Scientist: The site on ribosomal protein uL10 from Chloroflexota is a largely helical surface where acidic and basic side chains lie among small hydrophobic patches. How does a nanobody cover those patches while satisfying the charges it buries?

The target sequence is MPNKRNIKQLEELTGLFKESEYLVSTEYKDISANTMVALRKQLNSVGAKYRIVKNNIAHLAANDANISDFSNYIKGTCALLITDLDPAQASKQLYKVIKDEELNINVLGAVLNGEIIESNKVEQLSKLPSKNELISKAIGQIGAPLTGFVYSLSSQINSLVNVLNNIADSKK

The starting nanobody is QVQLQESGGGLVQPGGSLRLSCAASGSLSSAYASGWYRQPPGKQREWVATIFSSGNIYYADSVKGRFAISRDNAKNTVYLQMNDLKPEDTAVYYCNALRYRSESWGQGTQVTVSS

In silico complex, binder last:
């Protein structure tokens, strides 16, 4: 049950779960305060925030936001990556910093436009070009089928991943 | 963009009851949560109760069992039924409505519990 101190966290997290474009749940271990500051800086540079959450509050928020299944990805020492800008770029930056700094962070799953996606889909998303790169490719050399799929970016990320994979295969 | 107006405050004797209403000028259906807060004389505003659009309800320990929050989406109104009122419940009561990255507050209604 939330108390005075936690009700504001519950309210804020519920809003984030219900309305944010992209949220990535991670489990972290043995990360120093200085390293966490550096990680947040790297993520802020691409328009993402990284927030440590209390699991009991996050579980209540998932239930209050009607995405109770997301609680399956909130465990251990949990932190959320949050962005409303570019999910592919934010995911890419997260995996890059994890790799470059050898951080003990596990990506567990995410919510993208209200839909729950698993960690393997988050990793696939991290390998996509940014929105700006996709737009540049559409202008510079890309045929009508890819351009049509790129401009439907309000649609499912899985659809975009499939289109880009098909195009990569066809250009080989 | 949602404007909120509280009503139903007043003077009541200990043990009495009041029902506060919070009328919204726009649709409350876009708000994922609505709540009641109070500011006792000379103190900071404190949380009383919250109702989420899911239907889940939470109360501060000091009012649990005595107060009941409800929401009527058809009337765009949030209610706070206050029973077994005590002198320490004396405060200005405010309602709020939470939308993503947006928070609306009413102007407040005075509740005074005194013999």
């Amino acid at each position: 049950m939330p108390n005075k101190r936690n009700i504001k966290q519950l309210e804020e997290l519920t809003g984030l779960f219900k309305e944010s474009e992209y949220l990535v749940s991670t489990e972290y271990k043995d990360i120093s305060a200085n390293t966490m500051v550096a990680l947040r800086k790297q993520l802020n540079s691409v328009g993402a925030k990284y927030r440590i959450v209390k699991n009991n509050i996050a579980h209540l928020a998932a239930n209050d936001a009607n995405i109770s299944d997301f609680s399956n990805y909130i465990k251990g020492t949990c932190a959320l990556l949050i962005t409303d800008l570019d999910p592919a770029q934010a995911s890419k930056q997260l995996y890059k910093v994890i790799k470059d700094e050898e951080l003990n962070i596990n990506v567990l799953g995410a919510v993208l436009n209200g839909e729950i996606i698993e960690s393997n889909k988050v990793e696939q998303l991290s390998k996509l070009p940014s929105k700006n790169e996709l737009i540049s490719k559409a202008i510079g050399q890309i045929g009508a089928p890819l351009t049509g799929f790129v401009y439907s970016l309000s649609s499912q990320i899985n659809s975009l991943v499939n289109v880009l994979n098909n195009i990569a295969d066809s250009k080989k | 963009q949602v404007q909120l107006q509280e009503s139903g405050g007043g003077l009541v004797q200990p043990g009495g009851s009041l029902r506060l209403s919070c009328a919204a000028s726009g649709s409350l259906s876009s708000a994922y949560a609505s709540g009641w807060y109070r500011q006792p004389p000379g103190k900071q505003r404190e949380w009383v109760a919250t109702i989420f659009s899911s239907g889940n309800i939470y109360y501060a320990d000091s009012v649990k069992g005595r107060f009941a929050i409800s929401r009527d989406n058809a009337k765009n109104t949030v209610y706070l039924q206050m029973n077994d009122l005590k002198p320490e419940d004396t405060a200005v009561y405010y309602c709020n409505a939470l939308r993503y990255r947006s928070e609306s507050w009413g102007q407040g209604t005075q509740v005074t519990v005194s013999s």

Colleague: We can compare substitutions against the best design so far, the reference. All the complexes are computed models, so their binding outcomes are predictions, not measurements. Numbering is sequential along each chain, with no antibody scheme.

Scientist: Take the nanobody's Leu98His, in CDR3. The leucine rests against the target's Glu11.

Colleague: It is predicted to improve binding, and this candidate becomes the reference. His98 keeps the contact and adds a hydrogen bond to Glu11, probably suiting a carboxylate better than hydrocarbon does. The binder's Tyr37 also gains a hydrogen bond to the target's Lys8, while its Tyr100 loses contact with Gly15 and Leu16 and a hydrogen bond to Ser20.

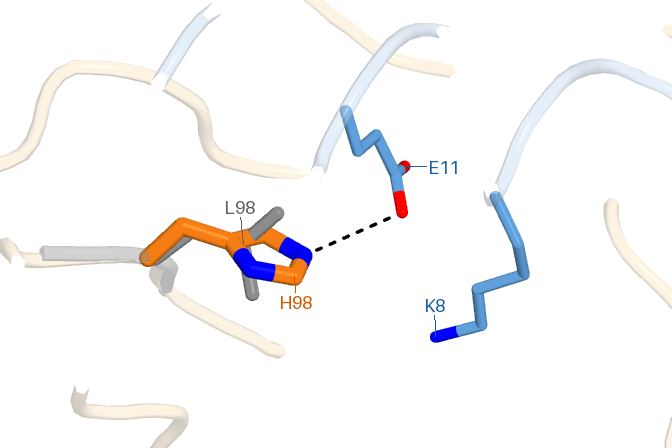
Leu98His beside Lys8 and Glu11, with the old side chain gray, the new one orange and target residues blue. In every panel, a dashed line is a polar contact in that particular model; the text goes by what most predictions agree on, which may be fewer bonds.

Scientist: What about Asn56Arg in CDR2? The asparagine hydrogen-bonds to the target's Asp64.

Colleague: That is predicted to impair binding, even though Arg56 forms a salt bridge with Asp64 and touches the target's Asn63. A long, flexible side chain may be a poor trade for a short, well-placed hydrogen bond.

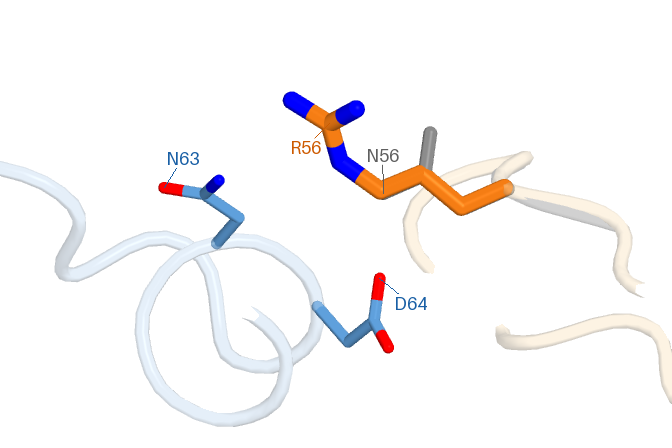
Asn56Arg with the target's Asn63 and Asp64.

Scientist: And Tyr100Phe? This CDR3 tyrosine touches the target's Glu19 and Ser20 and hydrogen-bonds to Asp84.

Colleague: Predicted binding is about the same, so the reference stays. Phe100 retains only the Glu19 contact, suggesting that the hydroxyl contributes little.

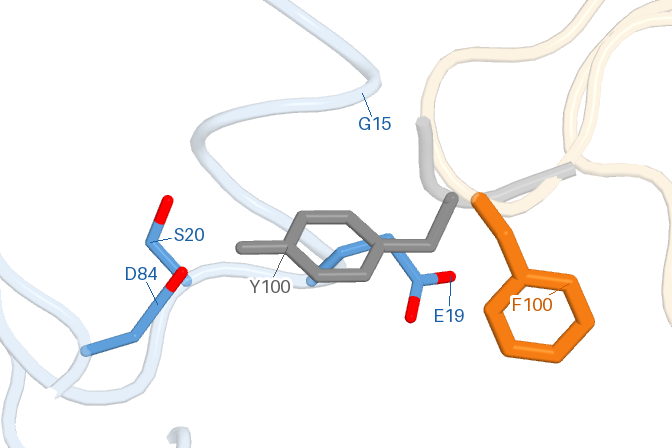
Tyr100Phe with the target's Gly15, Glu19, Ser20 and Asp84.

Scientist: In CDR2, Tyr58 lies against the target's Met1, Pro2 and Leu10 and hydrogen-bonds to Asp64. What does Tyr58Ile do?

Colleague: It is predicted to destabilize the complex severely, and no reliable binding arrangement emerges. Isoleucine is hydrophobic, but presumably cannot span that patch, and it has no hydroxyl for Asp64.

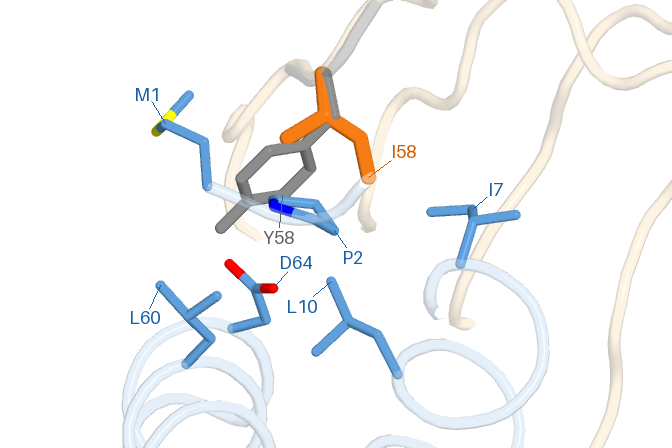
Tyr58Ile overlaid on the reference pose, with the target's Met1, Pro2, Ile7, Leu10, Leu60 and Asp64.

Scientist: Consider Tyr32Gln in CDR1. The tyrosine covers the target's Thr14, Gly15 and Lys18 and hydrogen-bonds to the backbone of Glu11.

Colleague: The substitution is predicted to impair binding. Gln32 keeps those partners, but the interface shifts: the binder's Tyr37 loses its hydrogen bond to Glu11, Tyr58 sits less snugly against Asp64, and Thr50 and Phe52 meet the target's Ile7. A broad ring probably covers the helix surface exposed at Gly15 better than a slender chain.

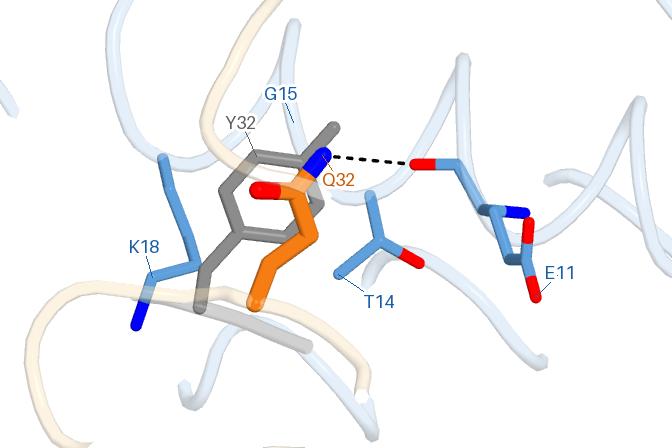
Tyr32Gln with the target's Glu11, Thr14, Gly15 and Lys18.

Scientist: How does Tyr32Arg fare against that same stretch of helix?

Colleague: It is predicted to impair binding greatly, leaving the nanobody without a dependable placement. The ring is again missing, and a positive charge near the target's Lys18 may add to the cost.

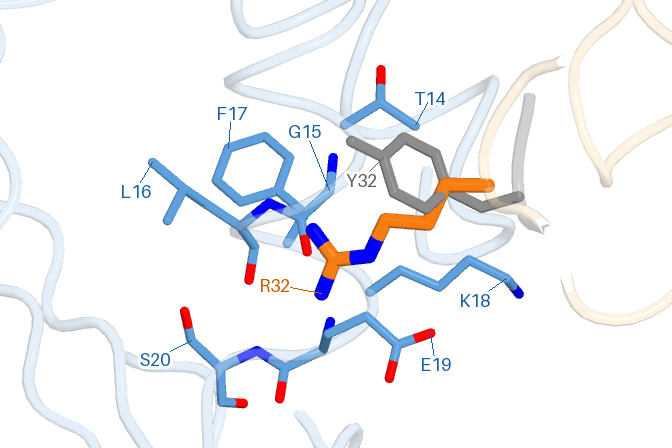
Tyr32Arg overlaid on the reference pose, with the target's Thr14 through Ser20.

Scientist: Asn96, in CDR3, only grazes the target's Lys8. What happens with Asn96Gly?

Colleague: The complex is predicted to be strongly destabilized, with no trustworthy model of the bound state. So faint a contact doesn't explain that. Glycine might loosen the base of the loop.

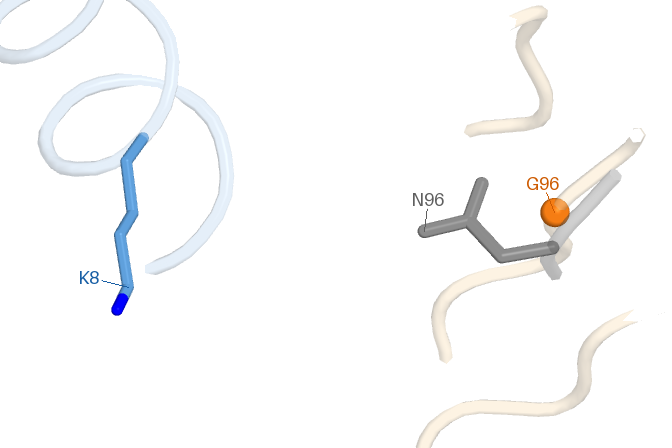
Asn96Gly with the target's Lys8.

Scientist: And Thr50Arg in CDR2, where threonine hydrogen-bonds to the target's Glu11?

Colleague: It is predicted to leave binding essentially unchanged, and the reference stands. Arg50 makes a salt bridge with Glu11 and touches Ile7. Losses elsewhere may cancel the gain: the binder's Tyr37 gives up its hydrogen bond to Lys8, Tyr32 leaves Lys18, and Tyr100 leaves Glu19.

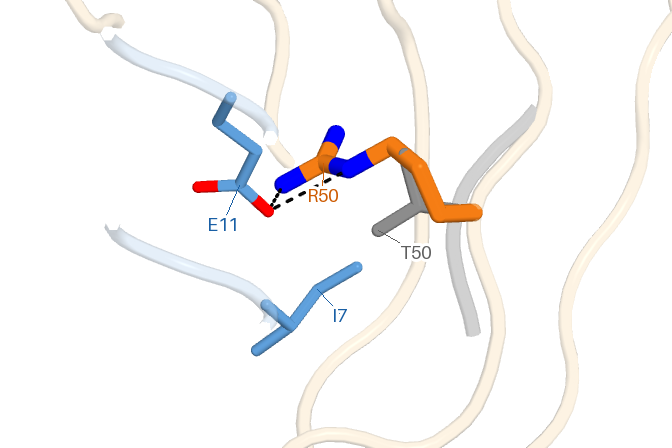
Thr50Arg with the target's Ile7 and Glu11.

Scientist: What of Tyr58Pro, replacing the ring that spans the target's Met1, Pro2, Leu10 and Asp64?

Colleague: This is predicted to impair binding severely, and the modelled placement is unreliable. Like isoleucine, proline lacks the reach and the hydroxyl, and it may also distort the strand.

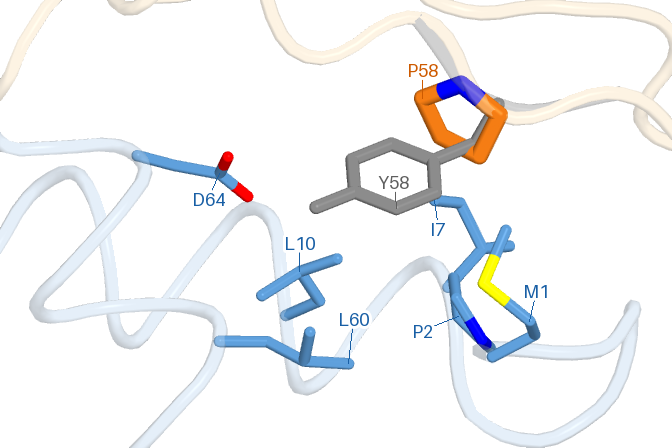
Tyr58Pro overlaid on the reference pose, with the target's Met1, Pro2, Ile7, Leu10, Leu60 and Asp64.

Scientist: Ser54 in CDR2 sits against the target's Asp64 and hydrogen-bonds to its backbone. How about Ser54Tyr?

Colleague: Tyrosine is predicted to destabilize the complex greatly, with no convincing bound arrangement. Serine approaches the target backbone closely, so there is probably too little room for a ring.

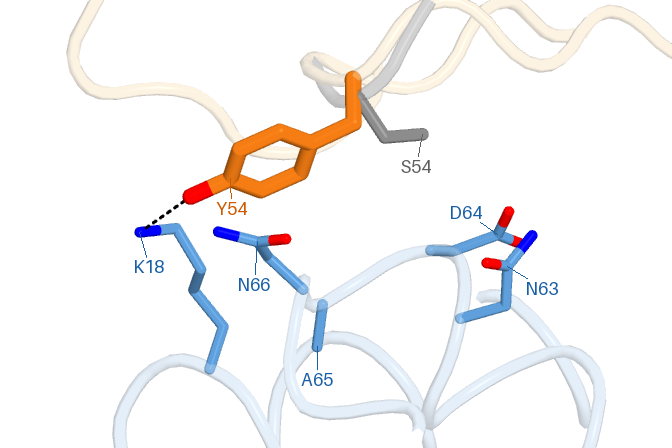
Ser54Tyr with the target's Lys18, Asn63, Asp64, Ala65 and Asn66.

Scientist: Asn56Leu replaces the amide that hydrogen-bonds to the target's Asp64. What follows?

Colleague: Binding is predicted to be heavily impaired, and no settled geometry appears. Leucine is similar in size but cannot donate a hydrogen bond from its side chain. Together with the arginine result, this suggests that the position needs both compactness and polarity.

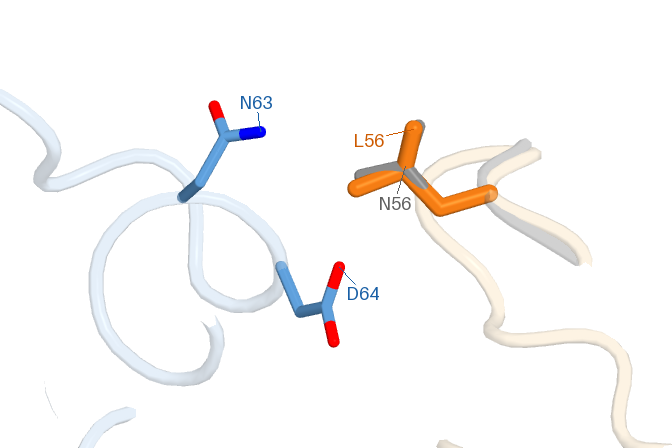
Asn56Leu with the target's Asn63 and Asp64.

Scientist: And Tyr32Glu, where the ring meets the target's Thr14, Gly15, Lys18 and Glu11 backbone?

Colleague: It is predicted to destabilize the complex substantially. Glu32 still touches Thr14, Gly15 and Lys18, but the backbone hydrogen bond disappears, as does the bond from the binder's His98 to Glu11. Neutral, positive and negative replacements all fall short, which points to the tyrosine's shape as the common loss.

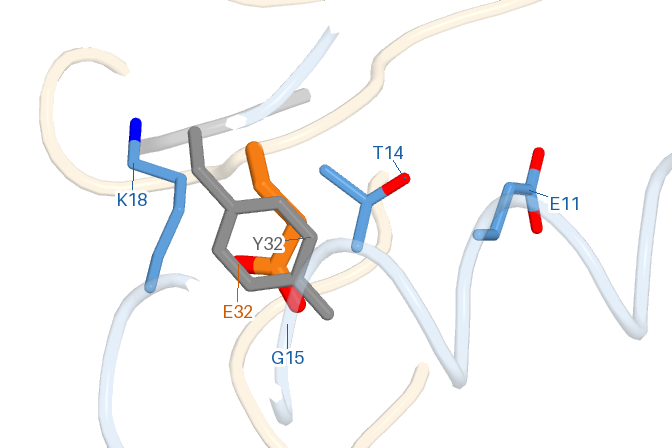
Tyr32Glu with the target's Glu11, Thr14, Gly15 and Lys18.

Scientist: Arg101 in CDR3 forms a salt bridge with the target's Asp84. What does Arg101Glu do?

Colleague: The predicted stability of the complex hardly changes, so the reference keeps its arginine. Glu101 sits near the like-charged Asp84 without evident penalty. Perhaps water screens charges at this edge of the interface.

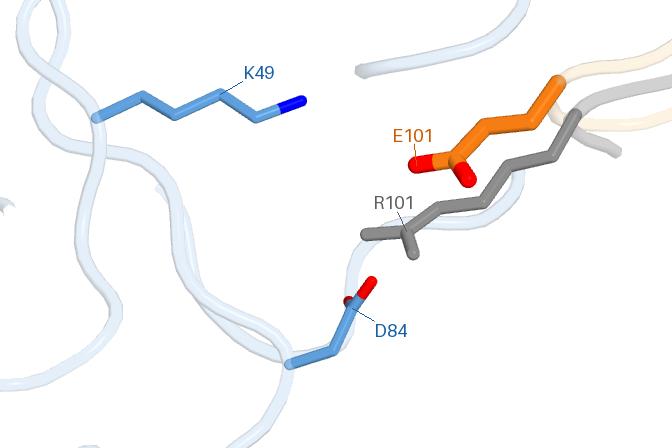
Arg101Glu with the target's Lys49 and Asp84.

Scientist: In the reference, Glu103 of the same loop has a salt bridge with the target's Lys8. What about Glu103His?

Colleague: That is predicted to impair binding sharply. His103 finds no lasting partner, and the binder's Tyr37 also loses its hold on Lys8. The glutamate may both balance the lysine's charge and position it for Tyr37.

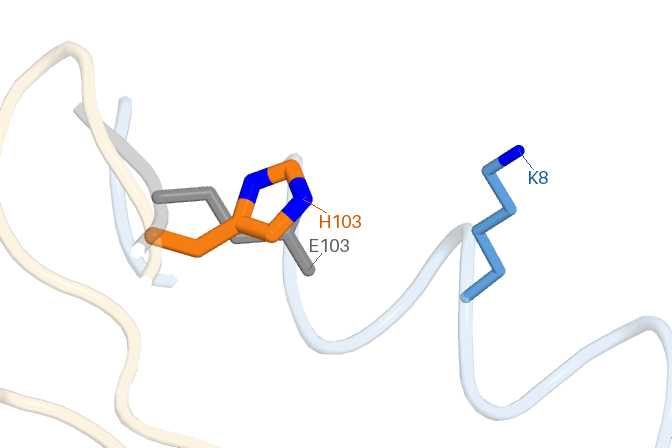
Glu103His with the target's Lys8.

Scientist: Ser53 in CDR2 just brushes the target's Lys18. How does Ser53Lys compare?

Colleague: It is predicted to destabilize the complex markedly, and the nanobody's position becomes uncertain. The original contact explains little, though added bulk and a positive charge beside Lys18 are plausible causes.

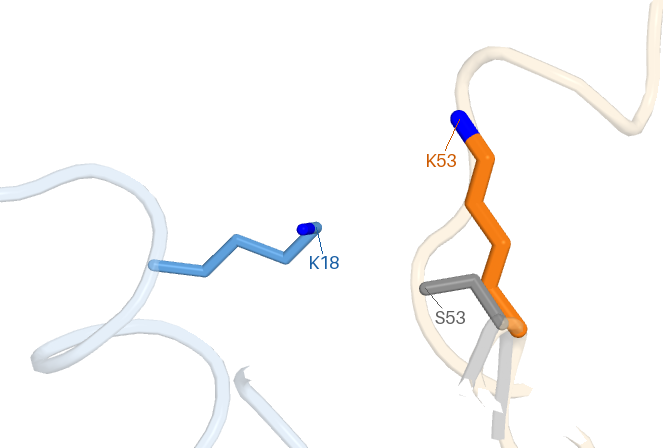
Ser53Lys with the target's Lys18.

Scientist: And Phe52Pro? This CDR2 ring nestles among the target's Leu10, Glu11, Thr14 and Asp64.

Colleague: Proline is predicted to impair binding drastically, with no credible bound arrangement. It removes a central hydrophobic surface and may bend CDR2, and this candidate cannot separate those effects.

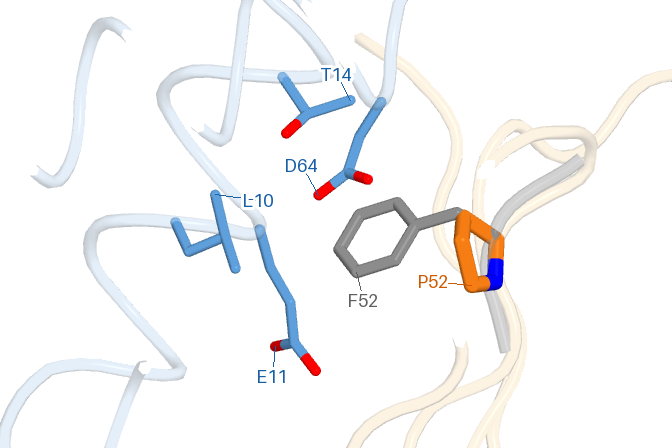
Phe52Pro overlaid on the reference pose, with the target's Leu10, Glu11, Thr14 and Asp64.

Scientist: What about Ser102Glu in CDR3? The serine has no persistent contact with the target.

Colleague: It is predicted to improve binding, and this candidate becomes the reference. Glu102 has no persistent target contact either. However, neighboring Arg101 gains a salt bridge with the target's Glu19, while Tyr100 no longer rests against that residue. The benefit seems indirect, perhaps through a change in the loop's preferred shape.

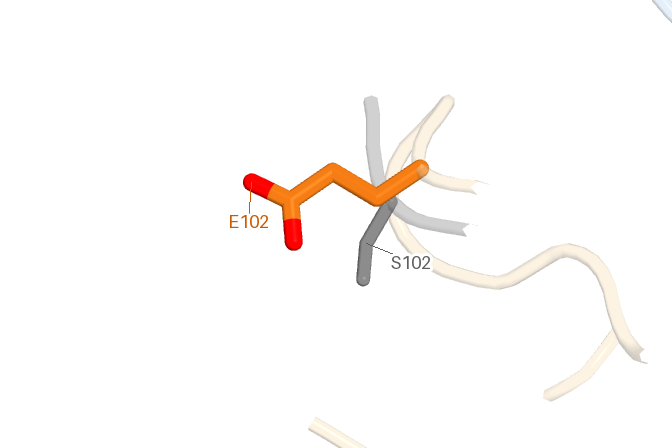
Ser102Glu, with no target residue close enough to be drawn.

Scientist: Which design comes out best overall?

Colleague: Leu98His+Ser102Glu, which is predicted to improve binding greatly over the start and has a confidently modelled interface.

Its sequence is QVQLQESGGGLVQPGGSLRLSCAASGSLSSAYASGWYRQPPGKQREWVATIFSSGNIYYADSVKGRFAISRDNAKNTVYLQMNDLKPEDTAVYYCNAHRYREESWGQGTQVTVSS

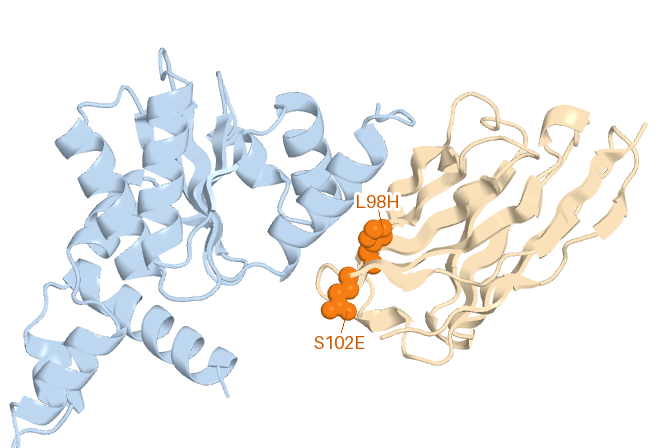
The whole final complex, with the target pale blue, the binder pale orange and side chains that differ from the start as orange spheres.

Scientist: So what does this target want from a binder?

Colleague: The predictions favor aromatic coverage ringed by well-placed polar groups. The binder's Tyr32 and Phe52 cover the target helix around Glu11 and Thr14, and Tyr58 spans the patch of Met1, Pro2 and Leu10. Compact Ser54 and Asn56 suit the target's Asp64, His98 suits Glu11, and acidic Glu103 suits Lys8. Glutamate is favored at binder position 102, apparently by way of the loop.

Binder positions 50, 100 and 101 tolerate the substitutions tried, although Arg101 touches more of the target once Glu102 is present and may then matter more. The predictions argue against replacing the rings at 32, 52 and 58, adding bulk at 53 or 54, using a long or nonpolar side chain at 56, putting glycine at 96, or removing the charge at 103.